Mutational analysis of a nanobody designed against a Botrytis CFEM domain protein

The target was an extracellular membrane CFEM domain-containing protein from Botrytis, possibly a single domain of it: MKFIYFGFLLAATTAYACGDNAYRCKNPDKSVDEMWQVTHKICNNLQEDDCYCSHWAEYYCDPYGGNIGKFKQQCEDEGENWYWSEC

The starting nanobody, numbered sequentially rather than by an antibody convention, was: EVQLQASGGGLVQPGGSLRLSCAASGIVSSIAFMSWYRQAPGKQREVVATISSSGITNYQDSVEGRFTISRDMAKNTVYLQMNSLKPEDTAVYFCNAELNTPGGEDYWGQGTQVTVSS

The predicted pose of the binder on its target:
Amino acid sequence: MKFIYFGFLLAATTAYACGDNAYRCKNPDKSVDEMWQVTHKICNNLQEDDCYCSHWAEYYCDPYGGNIGKFKQQCEDEGENWYWSEC
Amino acid sequence: EVQLQASGGGLVQPGGSLRLSCAASGIVSSIAFMSWYRQAPGKQREVVATISSSGITNYQDSVEGRFTISRDMAKNTVYLQMNSLKPEDTAVYFCNAELNTPGGEDYWGQGTQVTVSS
Repeated sequence: MKFIYFGFLLAATTAYACGDNAYRCKNPDKSVDEMWQVTHKICNNLQEDDCYCSHWAEYYCDPYGGNIGKFKQQCEDEGENWYWSEC
Repeated sequence: EVQLQASGGGLVQPGGSLRLSCAASGIVSSIAFMSWYRQAPGKQREVVATISSSGITNYQDSVEGRFTISRDMAKNTVYLQMNSLKPEDTAVYFCNAELNTPGGEDYWGQGTQVTVSS
């Protein structure tokens, strides 16, 4: 069984369902793990929470206020073929 | 702007095989991901398999090793080869295409019924 060490005590407890304005960075040249690593990095740097998007069966970032625009721009700033997707 | 036509469903016995097809038409050059989803009665829709425009695939754990997603770029068509079918695979299967544009606009095809039963 390959597994993952989890260092997060509070963040590992629950993820609420995404509402409106939840976003993820995507790139068709990257694996699911790489796309999540980028999404999660940007979300954490903005000090925002993850949520679960049932539409896509994936975790998304739930940014608020001005962080919505920052998240979107930072996805695109990752380089060629990076975009943001809404839940 | 993107139209998806799914086909290939049917009734098969446990252990049987089916191949689903999803043909994309319209403005297809911006498609970043094509996916198969399924929905059984009373259940939420779930992703089964995804293939990116670069050929990267991803599968739900319950189908990995039994299902294969592939594509024909010239025909803008994605296939789901479903082998070793089980009754729990019974569902309506849907094709989805997501664009690589801001917002990740997506489009759904009509469902195709897959029934695995004795």

All structures and effects on binding described here are a prediction model's estimates, presumably reasonable but never measured.

The first variant combined E98A and N100E in the binder's CDR3 and was far inferior by the score. E98 had formed a salt bridge with target K26 and a hydrogen bond with target Y83, against which N100 also rested. Alanine can make neither bond, a plausible cause, although the variant could not be docked reliably. The starting design remained the parent.

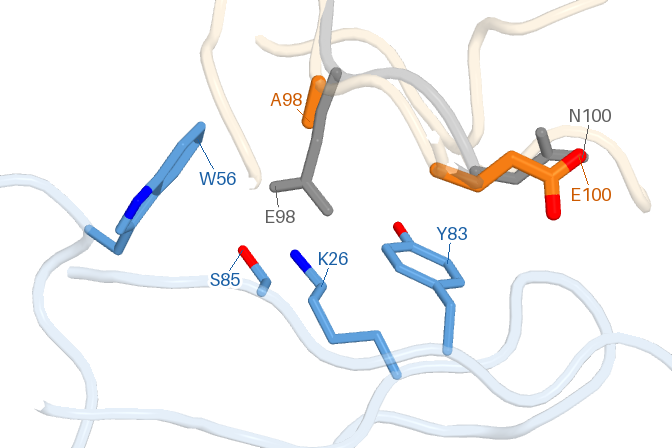
E98A and N100E overlaid on the parent's pose near target K26, W56, Y83 and S85, with old side chains gray, new ones orange and target residues blue. Each close-up shows one of several predicted models, with close polar atoms joined by dashes; the description keeps to bonds found in a majority of the models.

F33P in CDR1, with I56S in CDR2, was predicted to be very harmful. F33 had lain against target K26, P28 and M35, and I56 against target D29 and K30. No dependable complex emerged. Both mutations removed nonpolar surface, and proline may also have distorted the backbone.

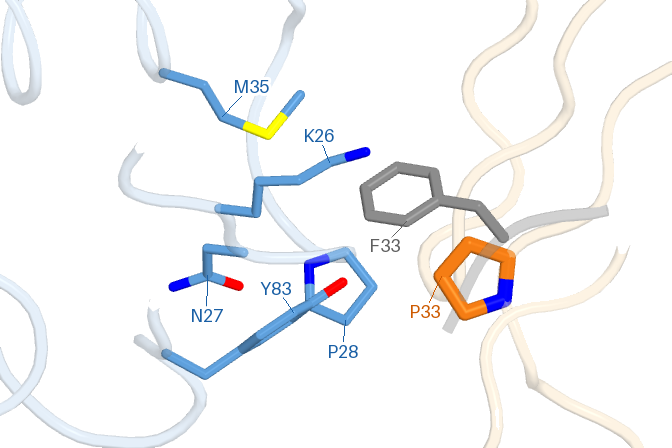
F33P superimposed on the parent's pose, with target K26, N27, P28, M35 and Y83.

The CDR3 pair N100T and G104D was computed to be strongly unfavorable. Threonine kept the contact with target Y83. Where glycine had only grazed the surface, aspartate hydrogen-bonded to target S85 and the backbone of target E86, but also sat near the negative charge of E86. Repulsion may have outweighed the new bonds.

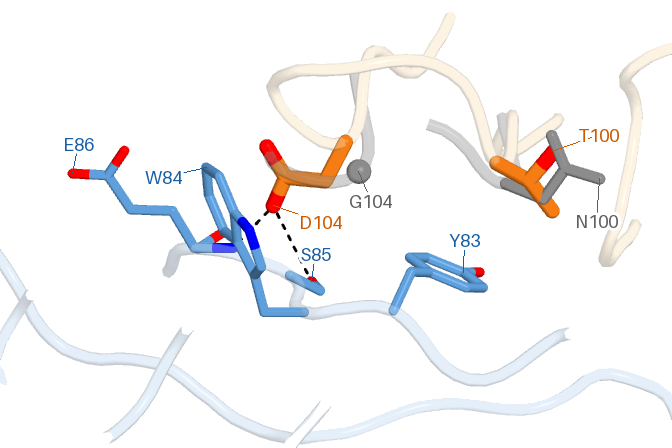
G104D and N100T beside target Y83, W84, S85 and E86.

L99Y together with N100R was superior by the score. Position 99 only brushed target Y83 with either side chain. Arginine, however, extended the asparagine's contact with Y83 to target P28 and N81 and hydrogen-bonded to N81. Its reach offered the likelier explanation, although the mutations were not separated. Both were carried forward in the new parent.

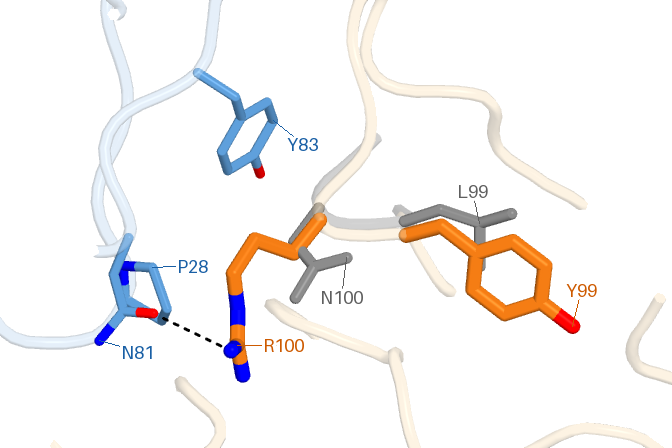
N100R and L99Y with target P28, N81 and Y83.

Introducing S54D in CDR2 and T101D in CDR3 was predicted to be highly harmful. S54 had hydrogen-bonded to target D29 and the backbone of target P28; aspartate lost both bonds and probably repelled D29. Position 101 gave up its faint contact with target Y83 and W84. Binder R100 also left P28, and binder G104 lost a backbone bond to target W84.

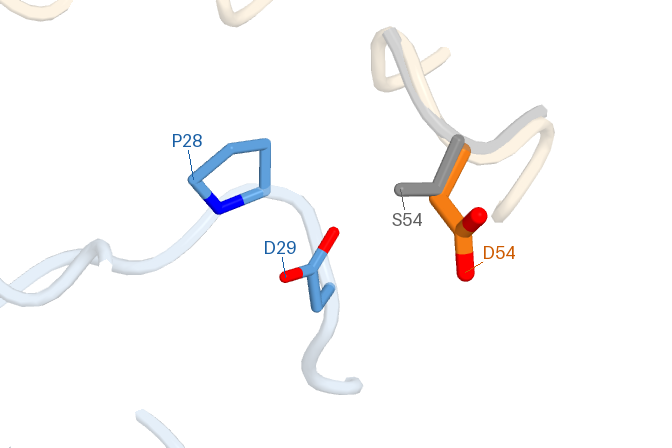
S54D next to target P28 and D29.

A variant bearing F33I and S52N was computed to be very unfavorable. F33 had covered target K26, N27, P28 and M35, while S52 in CDR2 had hydrogen-bonded to the P28 backbone. The new binding mode was uncertain, but branched isoleucine may have been a poor substitute for a broad, flat ring.

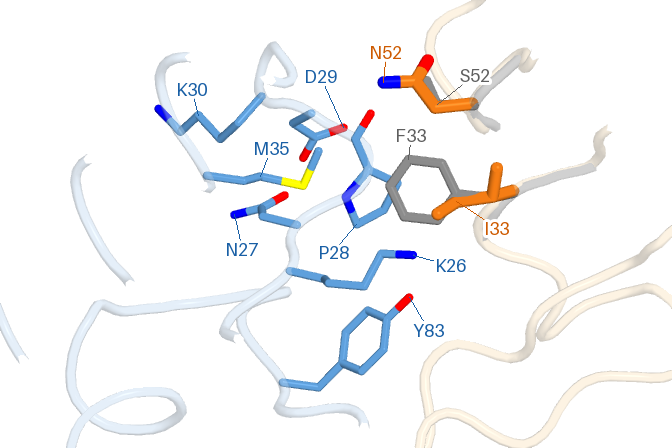
F33I and S52N placed on the parent's pose, near target K26, N27, P28, D29, K30, M35 and Y83.

With I56S and R100K, the design was inferior by the score. Lysine reproduced the arginine's contacts with target P28, N81 and Y83, including the hydrogen bond. Serine, by contrast, lost the isoleucine's hold on target D29 and K30, and binder S54 lost its bond to D29. The contacts therefore pointed toward CDR2 as the source of the decline.

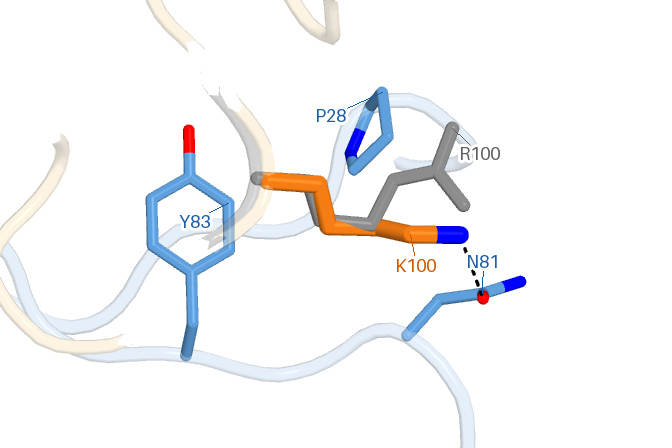
R100K with target P28, N81 and Y83.

T101I and D106N, both in CDR3, were predicted to be helpful. Position 101 stayed marginal to target Y83 and W84, and position 106 still leaned on target W56. Elsewhere, binder F33 gained contact with Y83, while binder G104 lost its backbone bond to W84. These small shifts did not clearly explain the gain. The variant became the parent, retaining Y99 and R100.

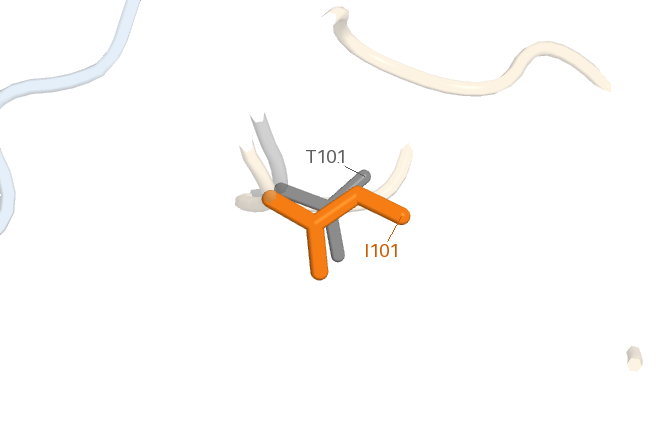
T101I, with no target residue near enough to be drawn.

The aromatic substitutions R100W and G104F were far inferior by the score. Tryptophan met the same target residues as arginine, P28, N81 and Y83, whereas phenylalanine lost even the glycine's light contact with the target. Binder G103 lost its backbone bond to target W84, and binder S54 its bond to P28. Bulk at 104 may have displaced the CDR3 loop from the target strand.

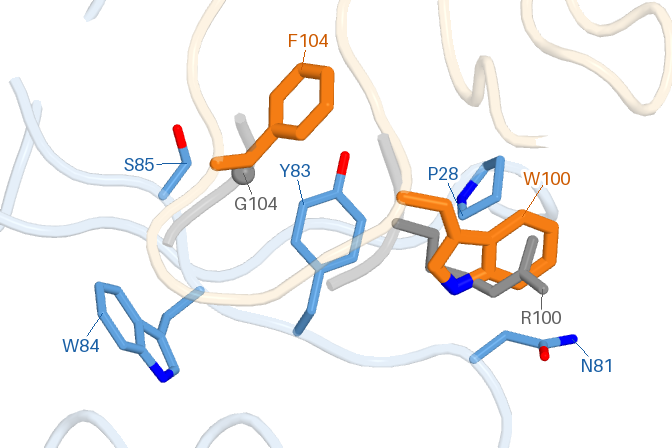
R100W and G104F near target P28, N81, Y83, W84 and S85.

In CDR2, S52N with S54V was computed to be unfavorable. Asparagine kept the bond to the target P28 backbone and added one to that of target K30, and binder S53 gained bonds to P28. However, valine could not replace the hydrogen bonds of S54, and binder I56 came away from target D29 and K30. The rearrangement apparently cost more than it returned.

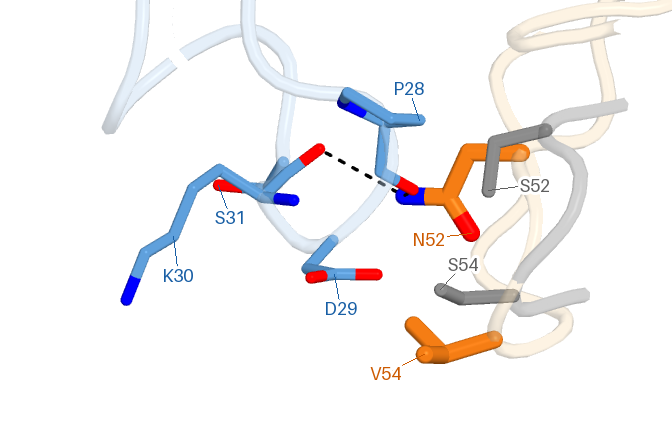
S52N and S54V along target P28, D29, K30 and S31.

P102N, paired with the reversion N106D, was predicted to be harmful. Asparagine added hydrogen bonds to target W84, which proline had simply rested against, and position 106 stayed on target W56. Further bonds appeared elsewhere, although binder F33 lost target Y83. The contacts did not account for the result; the loss of proline's rigidity was one possibility.

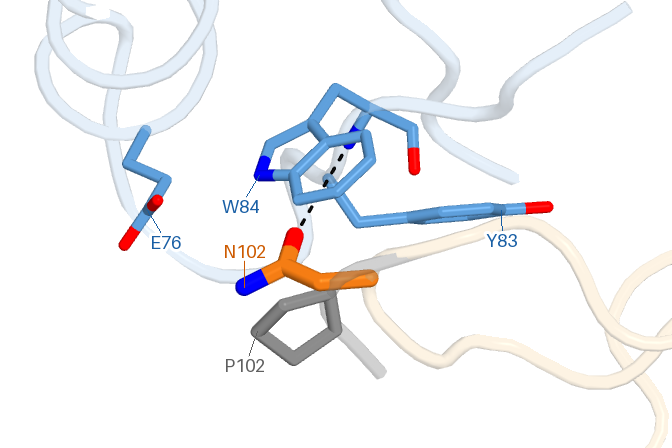
P102N with target E76, Y83 and W84.

The variant carrying Y99W and N106T was inferior by the score. Tryptophan, like tyrosine, scarcely reached target Y83, and threonine, like asparagine, lay against target W56. With the contacts essentially unchanged, the cause remained unclear.

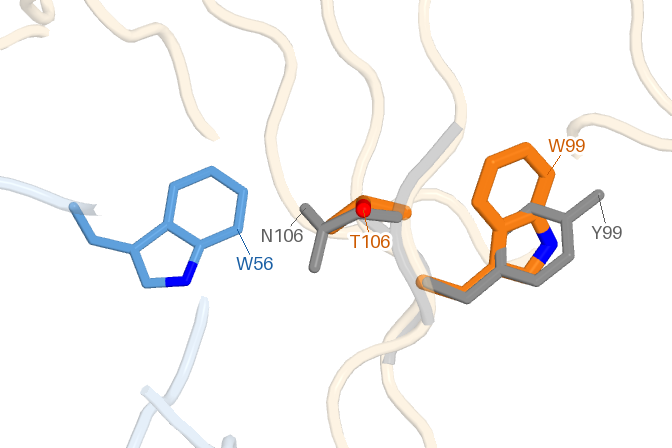
N106T and Y99W, shown with target W56.

Combining S52Y and E98D was computed to be strongly unfavorable. The complex could not be modelled with confidence. Tyrosine may have been too large for the serine's place against target P28. Aspartate preserved the charge at 98, but, being one carbon shorter, may have struggled to bond with both target K26 and Y83.

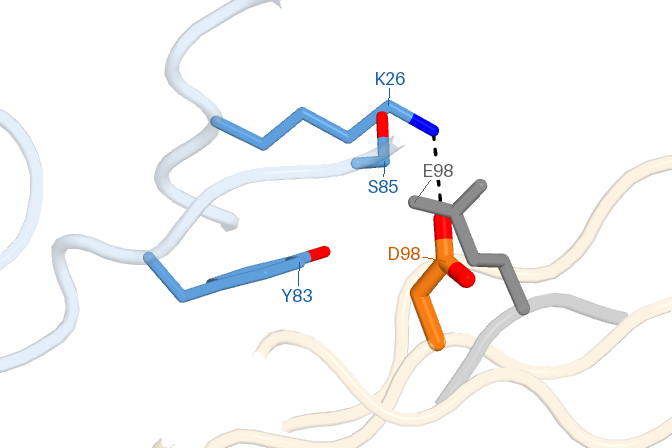
E98D with target K26, Y83 and S85.

F33T with S54Y was predicted to be severely harmful. Again, no reliable placement was found. Threonine removed the ring that had spanned target K26, N27, P28, M35 and Y83, and tyrosine put a bulky group where serine had bonded to target P28 and D29. Either could have disrupted the fit.

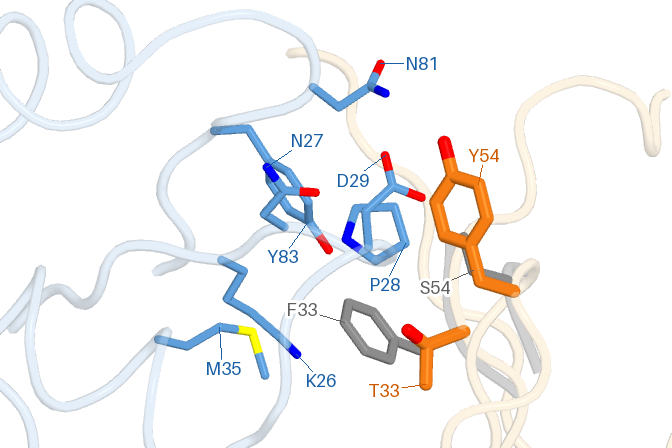
F33T and S54Y overlaid on the parent's pose, with target K26, N27, P28, D29, M35, N81 and Y83.

The conservative CDR2 mutations S52A and I56V were far inferior by the score. Alanine still touched target P28 but had no hydroxyl to bond with its backbone. Valine only skimmed target K30 and S31, where isoleucine had sat firmly against D29 and K30, and binder S54 lost its bond to D29. This loop appeared sensitive to very small deletions of side-chain atoms.

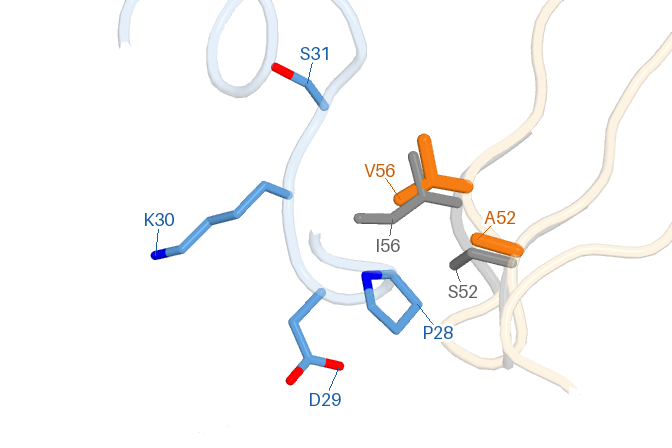
I56V and S52A beside target P28, D29, K30 and S31.

For G104M with N106S, the computed effect was very unfavorable. Methionine gained contact with target Y83, and serine remained against target W56. Yet binder F33 lost Y83, and the backbone bond from binder G103 to target W84 disappeared, as it had with G104F. Glycine's small size or flexibility may have allowed the two backbones to pair.

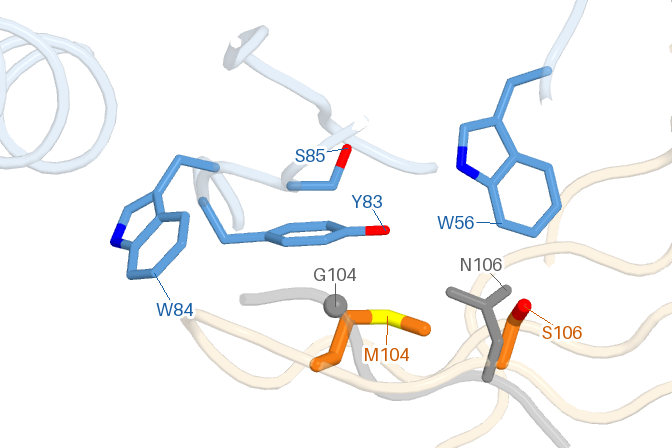
G104M and N106S with target W56, Y83, W84 and S85.

S54D, this time with I56V, was predicted to be highly harmful. Aspartate again exchanged the serine's two hydrogen bonds for a position beside the like-charged target D29, and valine made only glancing contact with target residues P28 to S31. The recurrence of both defects suggested that the target loop suited the original serine and isoleucine better.

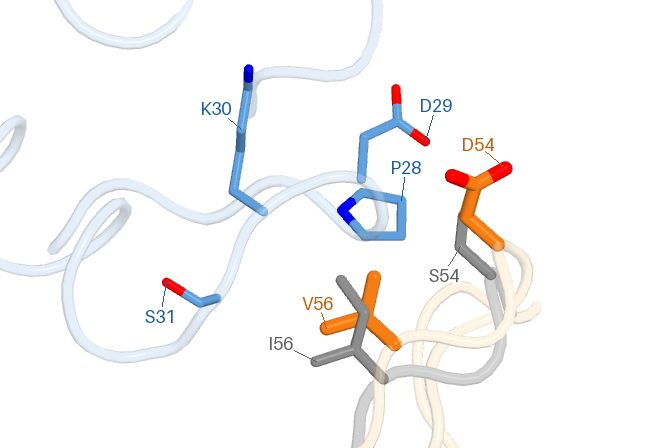
I56V and S54D along target P28, D29, K30 and S31.

Y99F and R100V gave a variant far inferior by the score. Position 99 remained peripheral. Valine kept the contact with target Y83 but lost the arginine's contacts with target P28 and N81, and binder F33 also lost Y83. As with threonine earlier, a short side chain at 100 seemed unable to span this surface.

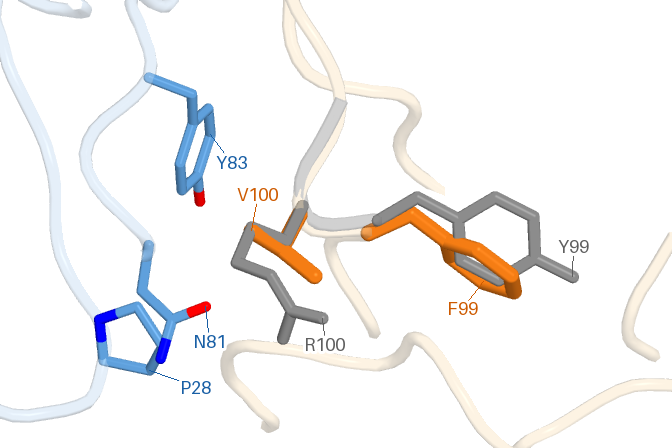
R100V and Y99F with target P28, N81 and Y83.

The pair I101V and N106E was computed to be favorable. Valine, like isoleucine, hardly engaged target Y83 and W84. Glutamate kept the contact with target W56 and also reached target H55, forming a hydrogen bond. Framework residue Y37 of the binder shifted from W56 to hydrogen-bond with H55, while binder F33 lost target N27 and Y83. Since aspartate at 106 had contacted only W56, length probably mattered more than charge alone. Both mutations were kept.

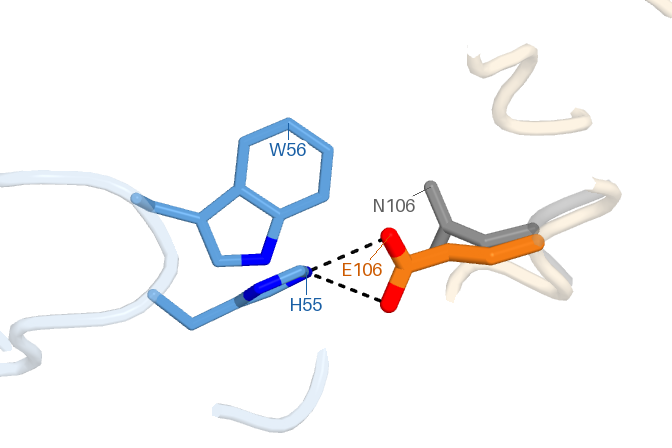
N106E with target H55 and W56.

This variant was the best overall. It differed from the starting design by L99Y, N100R, T101V and D106E, was far superior to it by the score, and had a confidently predicted interface. Its sequence was: EVQLQASGGGLVQPGGSLRLSCAASGIVSSIAFMSWYRQAPGKQREVVATISSSGITNYQDSVEGRFTISRDMAKNTVYLQMNSLKPEDTAVYFCNAEYRVPGGEEYWGQGTQVTVSS

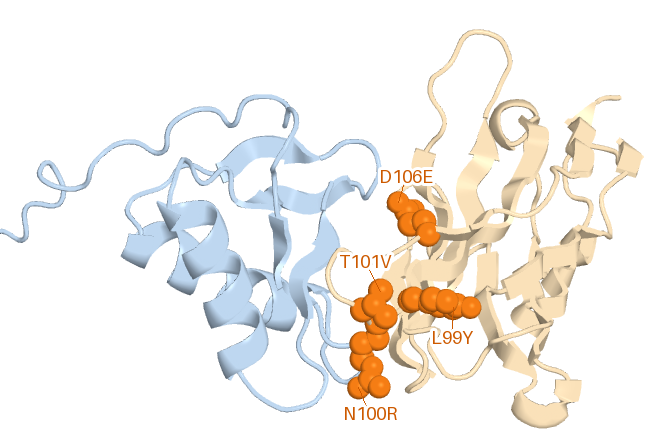
The whole final complex, with the target pale blue, the binder pale orange and side chains that differ from the start as orange spheres.

Because every variant carried two mutations, preferences at single positions remained inferences. Around the target's P28 loop, the predictions favored keeping the aromatic F33 against K26, P28 and M35, the small hydroxyl side chains S52 and S54 for bonding to the P28 backbone, and the full length of I56 against D29 and K30. In CDR3, they favored glutamate at 98 to pair with target K26 and Y83, and a long side chain at 100, with arginine in the best design, to span target P28, N81 and Y83. They also favored keeping P102 against target W84, G103 bonded to the backbone of target W84 and E86, and glycine at 104. At target H55 and W56, they favored glutamate at 106, alongside the binder's framework residues Y37, V47 and W108. Positions 99 and 101 made little direct contact.

The predictions argued against acidic side chains beside target D29 or E86, any of the side chains tried at 104, loss of the ring at 33, and shortening at 56, 98 or 100. Additional hydrogen bonds were no guarantee of improvement, particularly where they came with a like charge or at the expense of existing contacts.